# Reshaping a nanobody's loops against a Ner DNA-binding domain

The target, a Ner winged helix-turn-helix DNA-binding domain-containing protein from Alphaproteobacteria: MGKPKTVLDWQAIKAEVHRRGMTLTALAVRSGFHQSLLRKLNTTTHYEGQAALAAFIDQRPEDLWPTRYPKKTSGILDTAKWPPLESQKSNDHVDIRAAA

The starting nanobody: QVQLQESGGGLVMTGGSLRLSCAVSGRTVSTLTMAWFRQAPGKEREFVSGMLPVIDMTYSADSVKDRFTISRDKTKNTVYLQMNSLKPEDTAVYYCAAKEPGSGLRRFAPENMAYWGQGTQVTVSS

Predicted starting complex, target first:
């Protein structure tokens, strides 16, 4: 019988950040987020914040929050009514500069 | 199968500048911890500068932190080391290295790197 995979709980994640001489507040700001964003990850899914925190502690975000992956679209945003804005490499806009 | 290829080494005068490149293939560069190491003759390989995956956080050895800058270009899948104010003590073979997430807490130790380039010689003359 093999040992189960270890998943860091929220307290262990915070402890790892602190062991590396960082706070969640400072890491959020250094990563380009609002200062409170990373503290909210315990209860709120935010994929970019999860990626930044995981990168700092040398983990994959899907290993830290396995139930939040694969990534899901927002349940509030109705993309049929509100199609995505013209994005990188968008094509159907009158501008055919797909190369830009 | 991740491969790293360094380029841009050469001979430069003291006080000069060089930019090293590390082309990454087989993997998107922003998914790996990337680092530069160097090894002078008769010395152990030492950490120079490194960059975390995903976010633009960088680390540099104290001896180079005001002179060398690591960066990456996702469109070219390449990591750079801009070396300014070069000194003869900077003479070494420079290696690009990469590490997977989730291995070892000392992410910039040479023994924790999963992939290595072949190295590029930098020689700084007086």
């Amino acid at each position: 019988m093999g040992k189960p995979k270890t998943v860091l709980d929220w307290q262990a994640i915070k402890a790892e950040v602190h062991r590396r001489g960082m706070t969640l507040t400072a890491l959020a700001v250094r990563s380009g987020f609002h200062q409170s964003l990373l503290r909210k990850l315990n209860t709120t899914t935010h994929y970019e914040g999860q990626a930044a925190l995981a990168a700092f502690i040398d983990q994959r975000p899907e290993d830290l929050w396995p139930t939040r992956y694969p990534k899901k679209t927002s349940g509030i945003l109705d993309t049929a009514k509100w199609p995505p804005l013209e994005s990188q490499k968008s094509n159907d806009h009158v501008d055919i500069r797909a190369a830009a | 199968q991740v491969q790293l290829q360094e380029s841009g080494g050469g001979l430069v005068m003291t006080g000069g500048s060089l930019r090293l490149s590390c082309a990454v293939s087989g993997r998107t560069v922003s998914t790996l911890t990337m680092a530069w190491f160097r090894q002078a003759p008769g010395k152990e390989r030492e950490f120079v500068s490194g960059m975390l995956p995903v976010i633009d956080m960088t680390y540099s050895a104290d001896s180079v932190k005001d002179r060398f800058t690591i960066s990456r270009d996702k469109t070219k899948n390449t990591v750079y080391l801009q070396m300014n104010s070069l000194k003869p003590e900077d003479t070494a073979v420079y290696y690009c290295a990469a590490k997977e997430p989730g291995s070892g807490l000392r992410r910039f130790a040479p023994e924790n790197m999963a992939y290595w380039g072949q190295g590029t010689q930098v020689t700084v003359s007086s």

Numbering is sequential, rather than by an antibody scheme. The nanobody's CDR2 loop rests on the target's helical A51, A52, A55 and F56, while CDR3 reaches target D58, in a loop, and passes near target R20. Swaps are always in the binder, and each variant is made from the running best and compared with it. All structures and outcomes here are computed, so real binding may differ.

## G to H at position 104

G104 in CDR3 only grazes target D58. Is there room for a ring?

Prediction: Binding is greatly impaired, and the binder finds no reliable placement. The loop may need glycine's small size or flexibility.

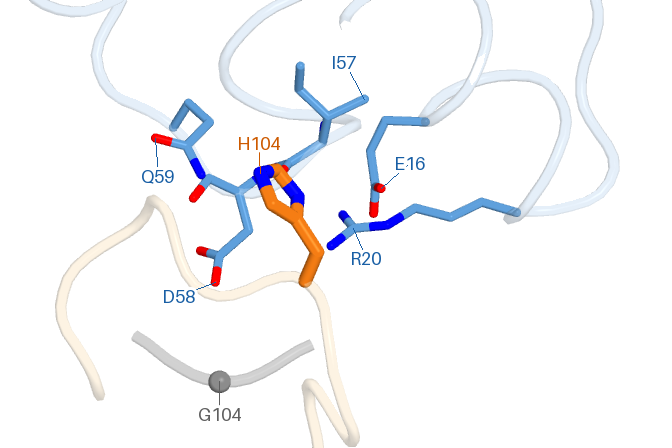
The swap to H104 near target R20 and D58, with old side chains gray, new ones orange and target residues blue. Throughout, dashed lines are the polar contacts of just the one model drawn; the text follows the consensus of the predictions, so the two can differ.

## V to G at position 54, I to V at 55, K to R at 99

V54 touches target A51 and A55, I55 touches target A52, and K99 forms a salt bridge with target D58. What if two shrink and the third keeps its charge?

Prediction: Binding suffers badly, with no trustworthy pose. Lost hydrophobic contact is one possible cause.

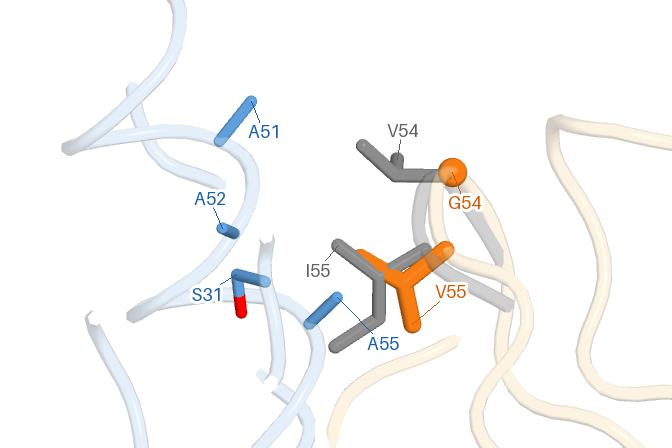
The swaps to G54 and V55 beside target A51, A52 and A55.

## I to R at position 55, Y to S at 59

In CDR2, I55 meets target A52 and Y59 brushes target F56. Do polar replacements suit them?

Prediction: The pair strongly impairs binding and leaves the pose uncertain. Arginine's charge may fit this nonpolar patch poorly.

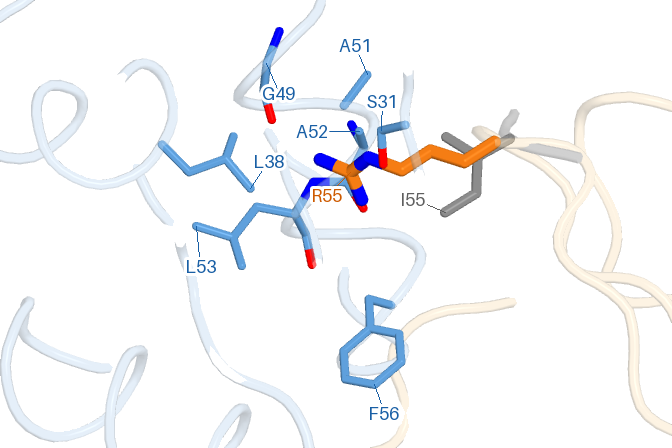
The swap to R55 near target A52 and F56.

## R to P at position 107

R107 in CDR3 hydrogen-bonds to target F56's backbone but lies near target R20, another positive charge. Does removing its charge pay?

Prediction: Binding is impaired, and no dependable pose emerges. Proline cannot donate a hydrogen bond, which may outweigh any relief from repulsion.

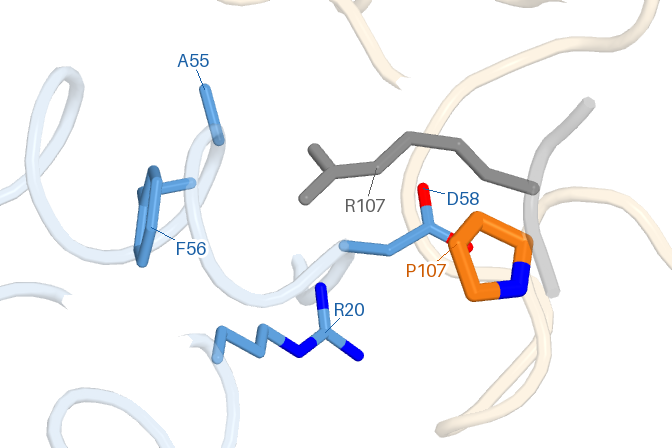
The swap to P107 near target R20 and F56.

## L to R at position 105, R to P at 107

L105 has no lasting target contact, while R107 bonds to target F56. Can the arginine move two places earlier?

Prediction: Binding falls steeply, again without a settled pose. R105 evidently does not compensate for the proline.

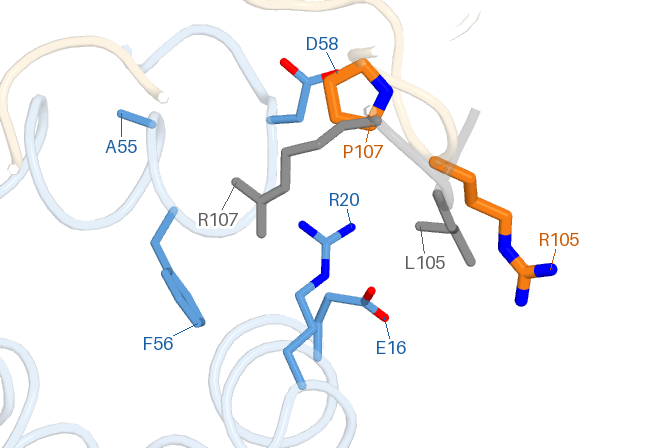
The swaps to R105 and P107 near target R20 and D58.

## T to D at position 31, M to P at 57, L to Y at 105

M57 lies against target F56; neither T31 in CDR1 nor L105 holds a steady contact. What happens when all three loops change?

Prediction: A large loss of binding follows, with the placement unresolved. Proline might distort CDR2, though no swap is isolated.

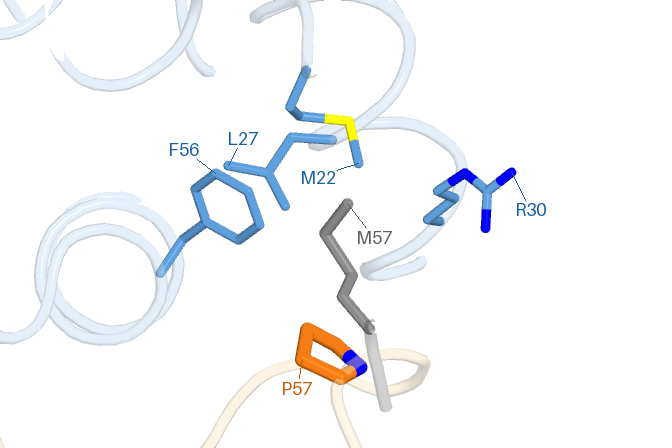
The swap to P57 near target R30 and F56.

## G to D at position 104, R to S at 107

G104 skims target D58, and R107 bonds to target F56. Does a more negative CDR3 help?

Prediction: Binding is severely impaired, and the pose is unclear. Aspartate may repel target D58, and serine may be too short to reach target F56.

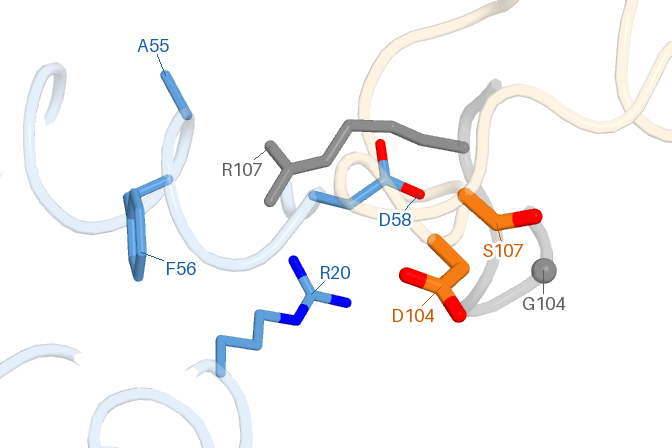
The swaps to D104 and S107 near target F56 and D58.

## L to Y at position 105

L105 makes no consistent contact with the target. Can tyrosine alone matter here?

Prediction: The swap improves binding and joins the running best. Y105 has no steady contact either, but the pose shifts: M57 meets target R30, S103 makes a backbone hydrogen bond to target D58, and R107 leans on that aspartate too. The benefit seems indirect.

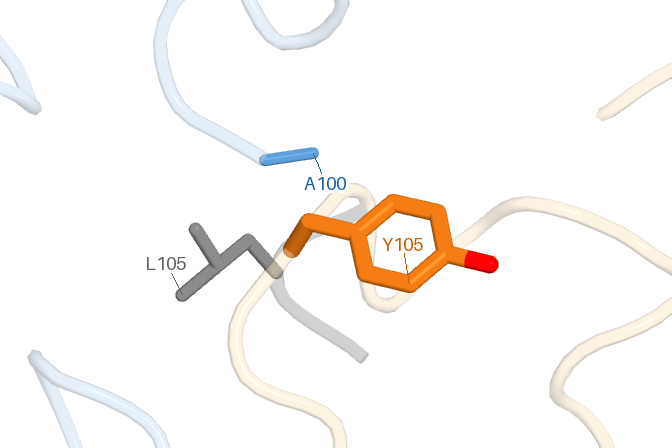
The swap to Y105, shown with target A100.

## R to H at position 107

R107 now bonds to the backbone of target A55 and F56 and rests on target D58, still near target R20. Can histidine take over?

Prediction: In this setting binding is heavily impaired, with no credible pose. Histidine can donate hydrogen bonds, so the cause is unclear.

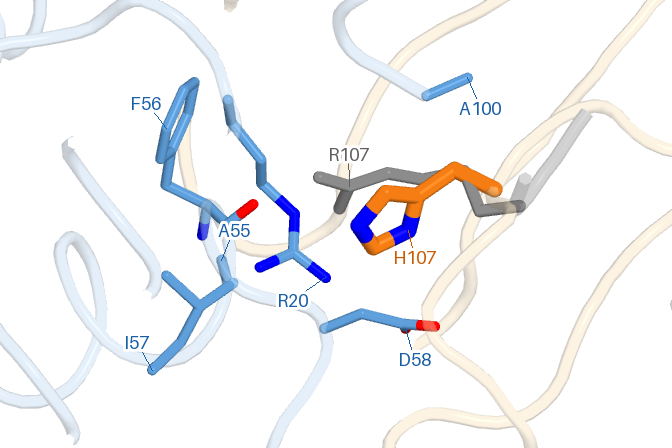
The swap to H107 near target A55, F56 and D58.

## T to A at position 28, Y to R at 105

Neither T28 in CDR1 nor Y105 steadily touches the target. What does replacing both do?

Prediction: Binding improves, and both swaps are carried forward. Neither new residue gains a stable contact, and the shifted pose loses the links from M57 to target R30 and S103 to target D58. The contacts do not explain the gain.

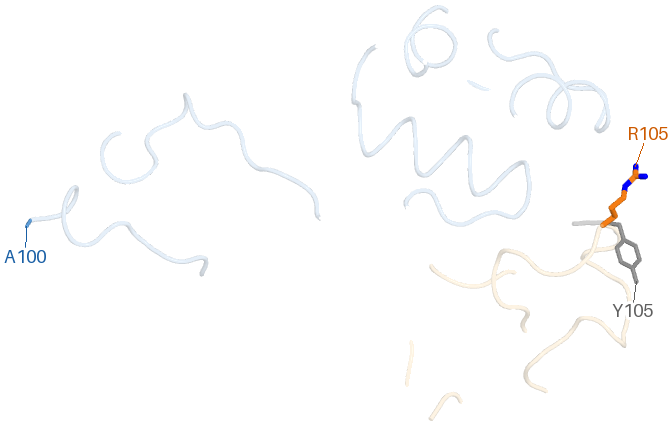
The swap to R105, shown with target A100.

## I to V at position 55, P to M at 101, R to H at 107

I55 touches target A52, P101 in CDR3 touches target R60, and R107 engages target A55, F56 and D58. How does this trio fare?

Prediction: It impairs binding substantially. In a shifted pose, H107 keeps the backbone bonds, V55 adds target S31, and M101 trades target R60 for A55. Losing proline's stiffness may be costly.

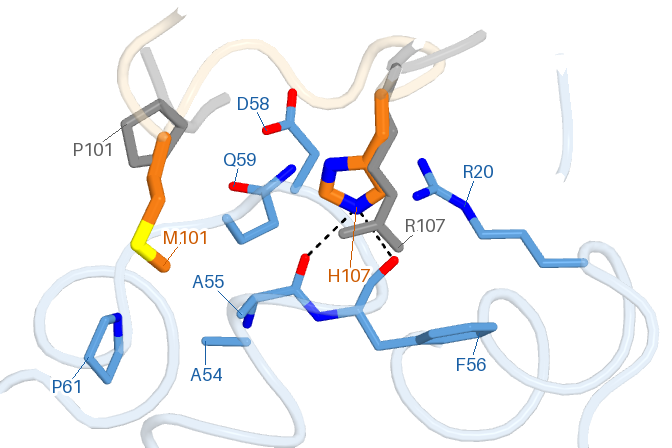
The swaps to M101 and H107 near target A55, F56 and D58.

## P to M at position 101, S to G at 103

P101 sits against target R60, and S103 lightly contacts target D58. Does a looser loop fit better?

Prediction: Binding drops sharply. M101 spreads across target A54, A55, Q59 and R60, but G102 loses its backbone-to-backbone bond with target D58. Extra contact may not repay that loss.

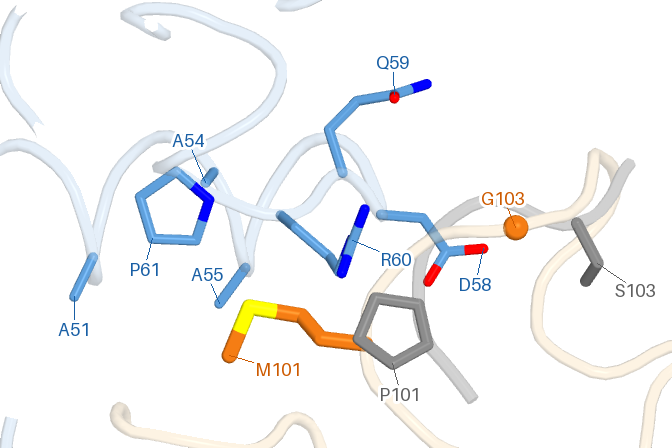
The swaps to M101 and G103 near target D58 and R60.

## L to G at position 52

L52 in CDR2 presses against target F56. Is its side chain dispensable?

Prediction: Removing it greatly impairs binding and leaves no convincing pose. Leucine probably supplies needed hydrophobic cover for the aromatic ring.

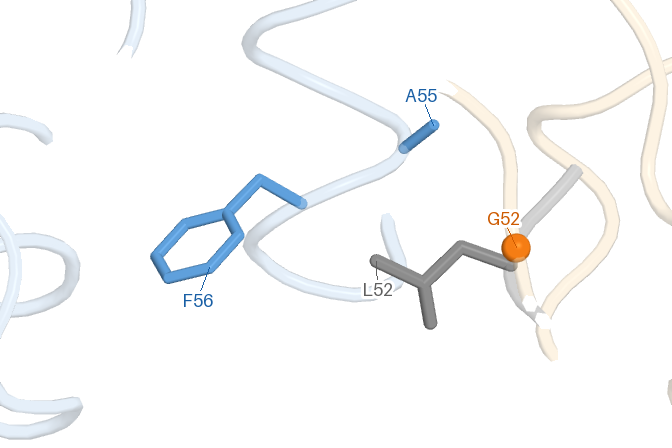
The swap to G52 beside target A55 and F56.

## K to R at position 99, R to L at 105

K99 pairs with target D58, while R105 has no regular partner. What comes of exchanging both?

Prediction: Binding is much weaker. R99 keeps the salt bridge and L105 grazes target D58, but the pose moves, parting V54 from target A55 and P101 from target R60. Either swap could be responsible.

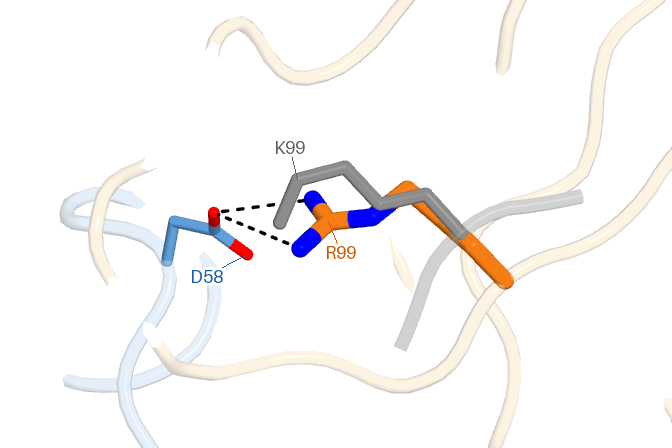
The swap to R99 beside target D58.

## A to T at position 28, V to Y at 54, R to L at 105

V54 covers target A51 and A55; A28 and R105 lack steady contacts. Does an aromatic ring work alongside two restored starting residues?

Prediction: The variant impairs binding by a wide margin. Y54 keeps only target A51, and R107 loses its hold on target A55 and D58, although M57 gains target L27 and R30. Tyrosine may be too bulky, but the reversions could also contribute.

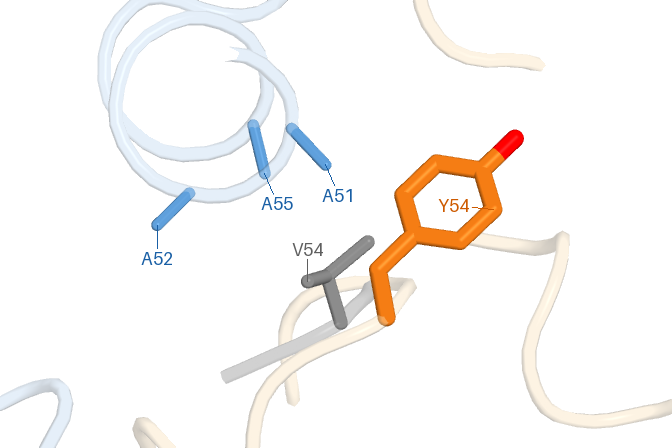
The swap to Y54 near target A51 and A55.

## G to N at position 104, R to V at 107

G104 just reaches target D58, and R107 bonds to target A55 and F56. Will neutral side chains serve?

Prediction: Binding is far poorer, with no well-defined pose. Valine's side chain cannot hydrogen-bond, and asparagine may constrain the loop.

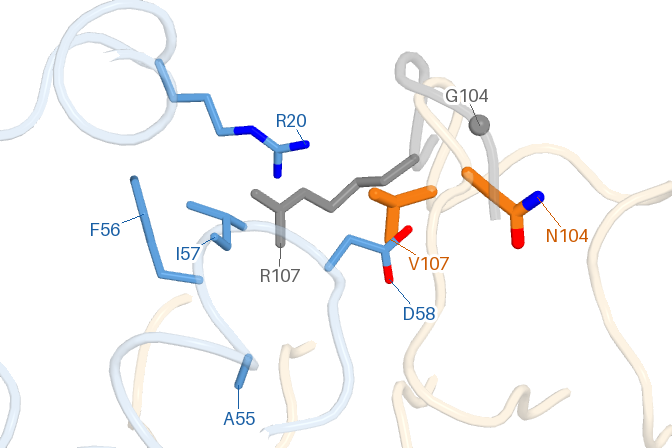
The swaps to N104 and V107 near target F56 and D58.

## G to Y at position 102, S to L at 103, G to P at 104

G102 hydrogen-bonds through its backbone to target D58, which S103 and G104 only brush. Can this stretch carry more bulk?

Prediction: Binding is drastically impaired, and the placement is doubtful. Larger, stiffer residues probably keep the backbone away from target D58.

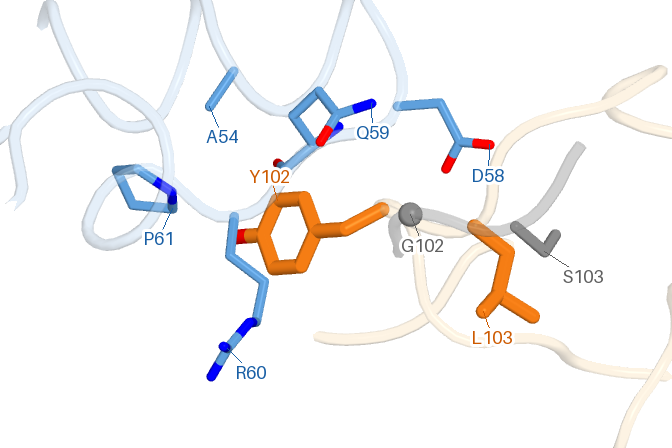
The swaps to Y102 and L103 near target D58, Q59 and R60.

## S to G at position 103, R to H at 107, P to E at 110

S103 skims target D58, R107 engages target A55, F56 and D58, and P110 in CDR3 has no steady contact. How do these swaps combine?

Prediction: Together they improve binding and are kept. H107 preserves the backbone bonds without arginine's charge beside target R20. R105 gains backbone hydrogen bonds with target R20 and D58, while P101 leaves target R60 and E110 has no steady partner. G103 and H107 both appear in earlier losing variants, so context seems to matter, and no single swap earns the credit.

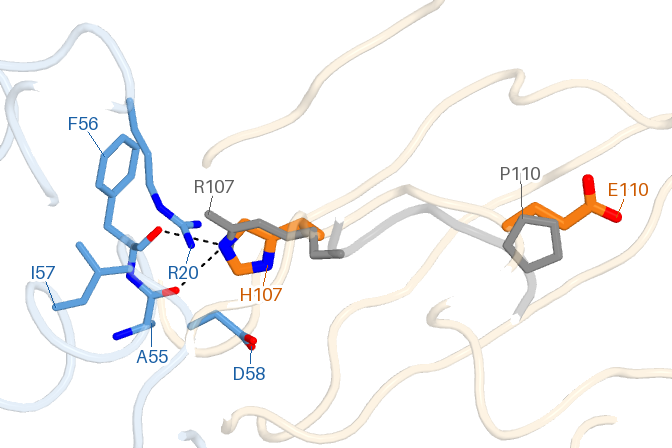
The swaps to H107 and E110, with target R20, F56 and D58.

## What this target wants

The best design overall carries A28, G103, R105, H107 and E110: QVQLQESGGGLVMTGGSLRLSCAVSGRAVSTLTMAWFRQAPGKEREFVSGMLPVIDMTYSADSVKDRFTISRDKTKNTVYLQMNSLKPEDTAVYYCAAKEPGGGRRHFAEENMAYWGQGTQVTVSS

It is predicted to bind far better than the start, with moderate confidence in its interface.

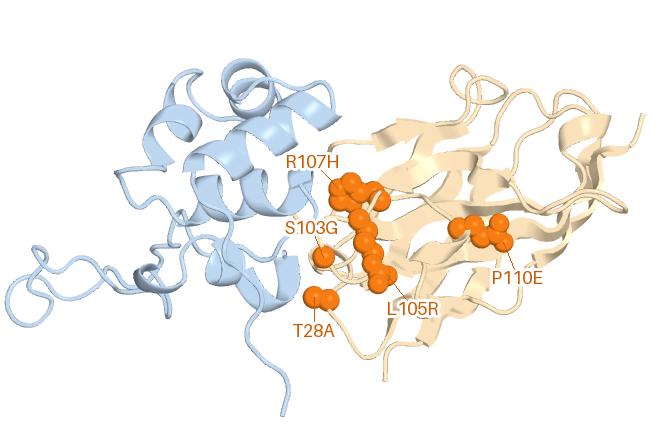
The final complex, with the target pale blue, the binder pale orange and changed side chains as orange spheres.

The predictions favor a nonpolar CDR2: L52 and M57 on target F56, and P53, V54 and I55 over target A51, A52 and A55. Variants that strip these side chains or introduce charge, a large ring or a new proline there all fare worse, though only position 52 is tested alone.

In CDR3, they favor K99's positive charge at target D58 and glycines at 102 to 104, where the backbone hydrogen-bonds to that aspartate. Position 107 appears to need a side chain that donates hydrogen bonds to the target backbone at A55 and F56: arginine, or histidine in the final combination. Tyrosine or arginine at 105 appears in every improved design.

The predictions argue against replacing G104, putting methionine at 101, or using proline, serine or valine at 107. More contacts alone do not ensure better predicted binding.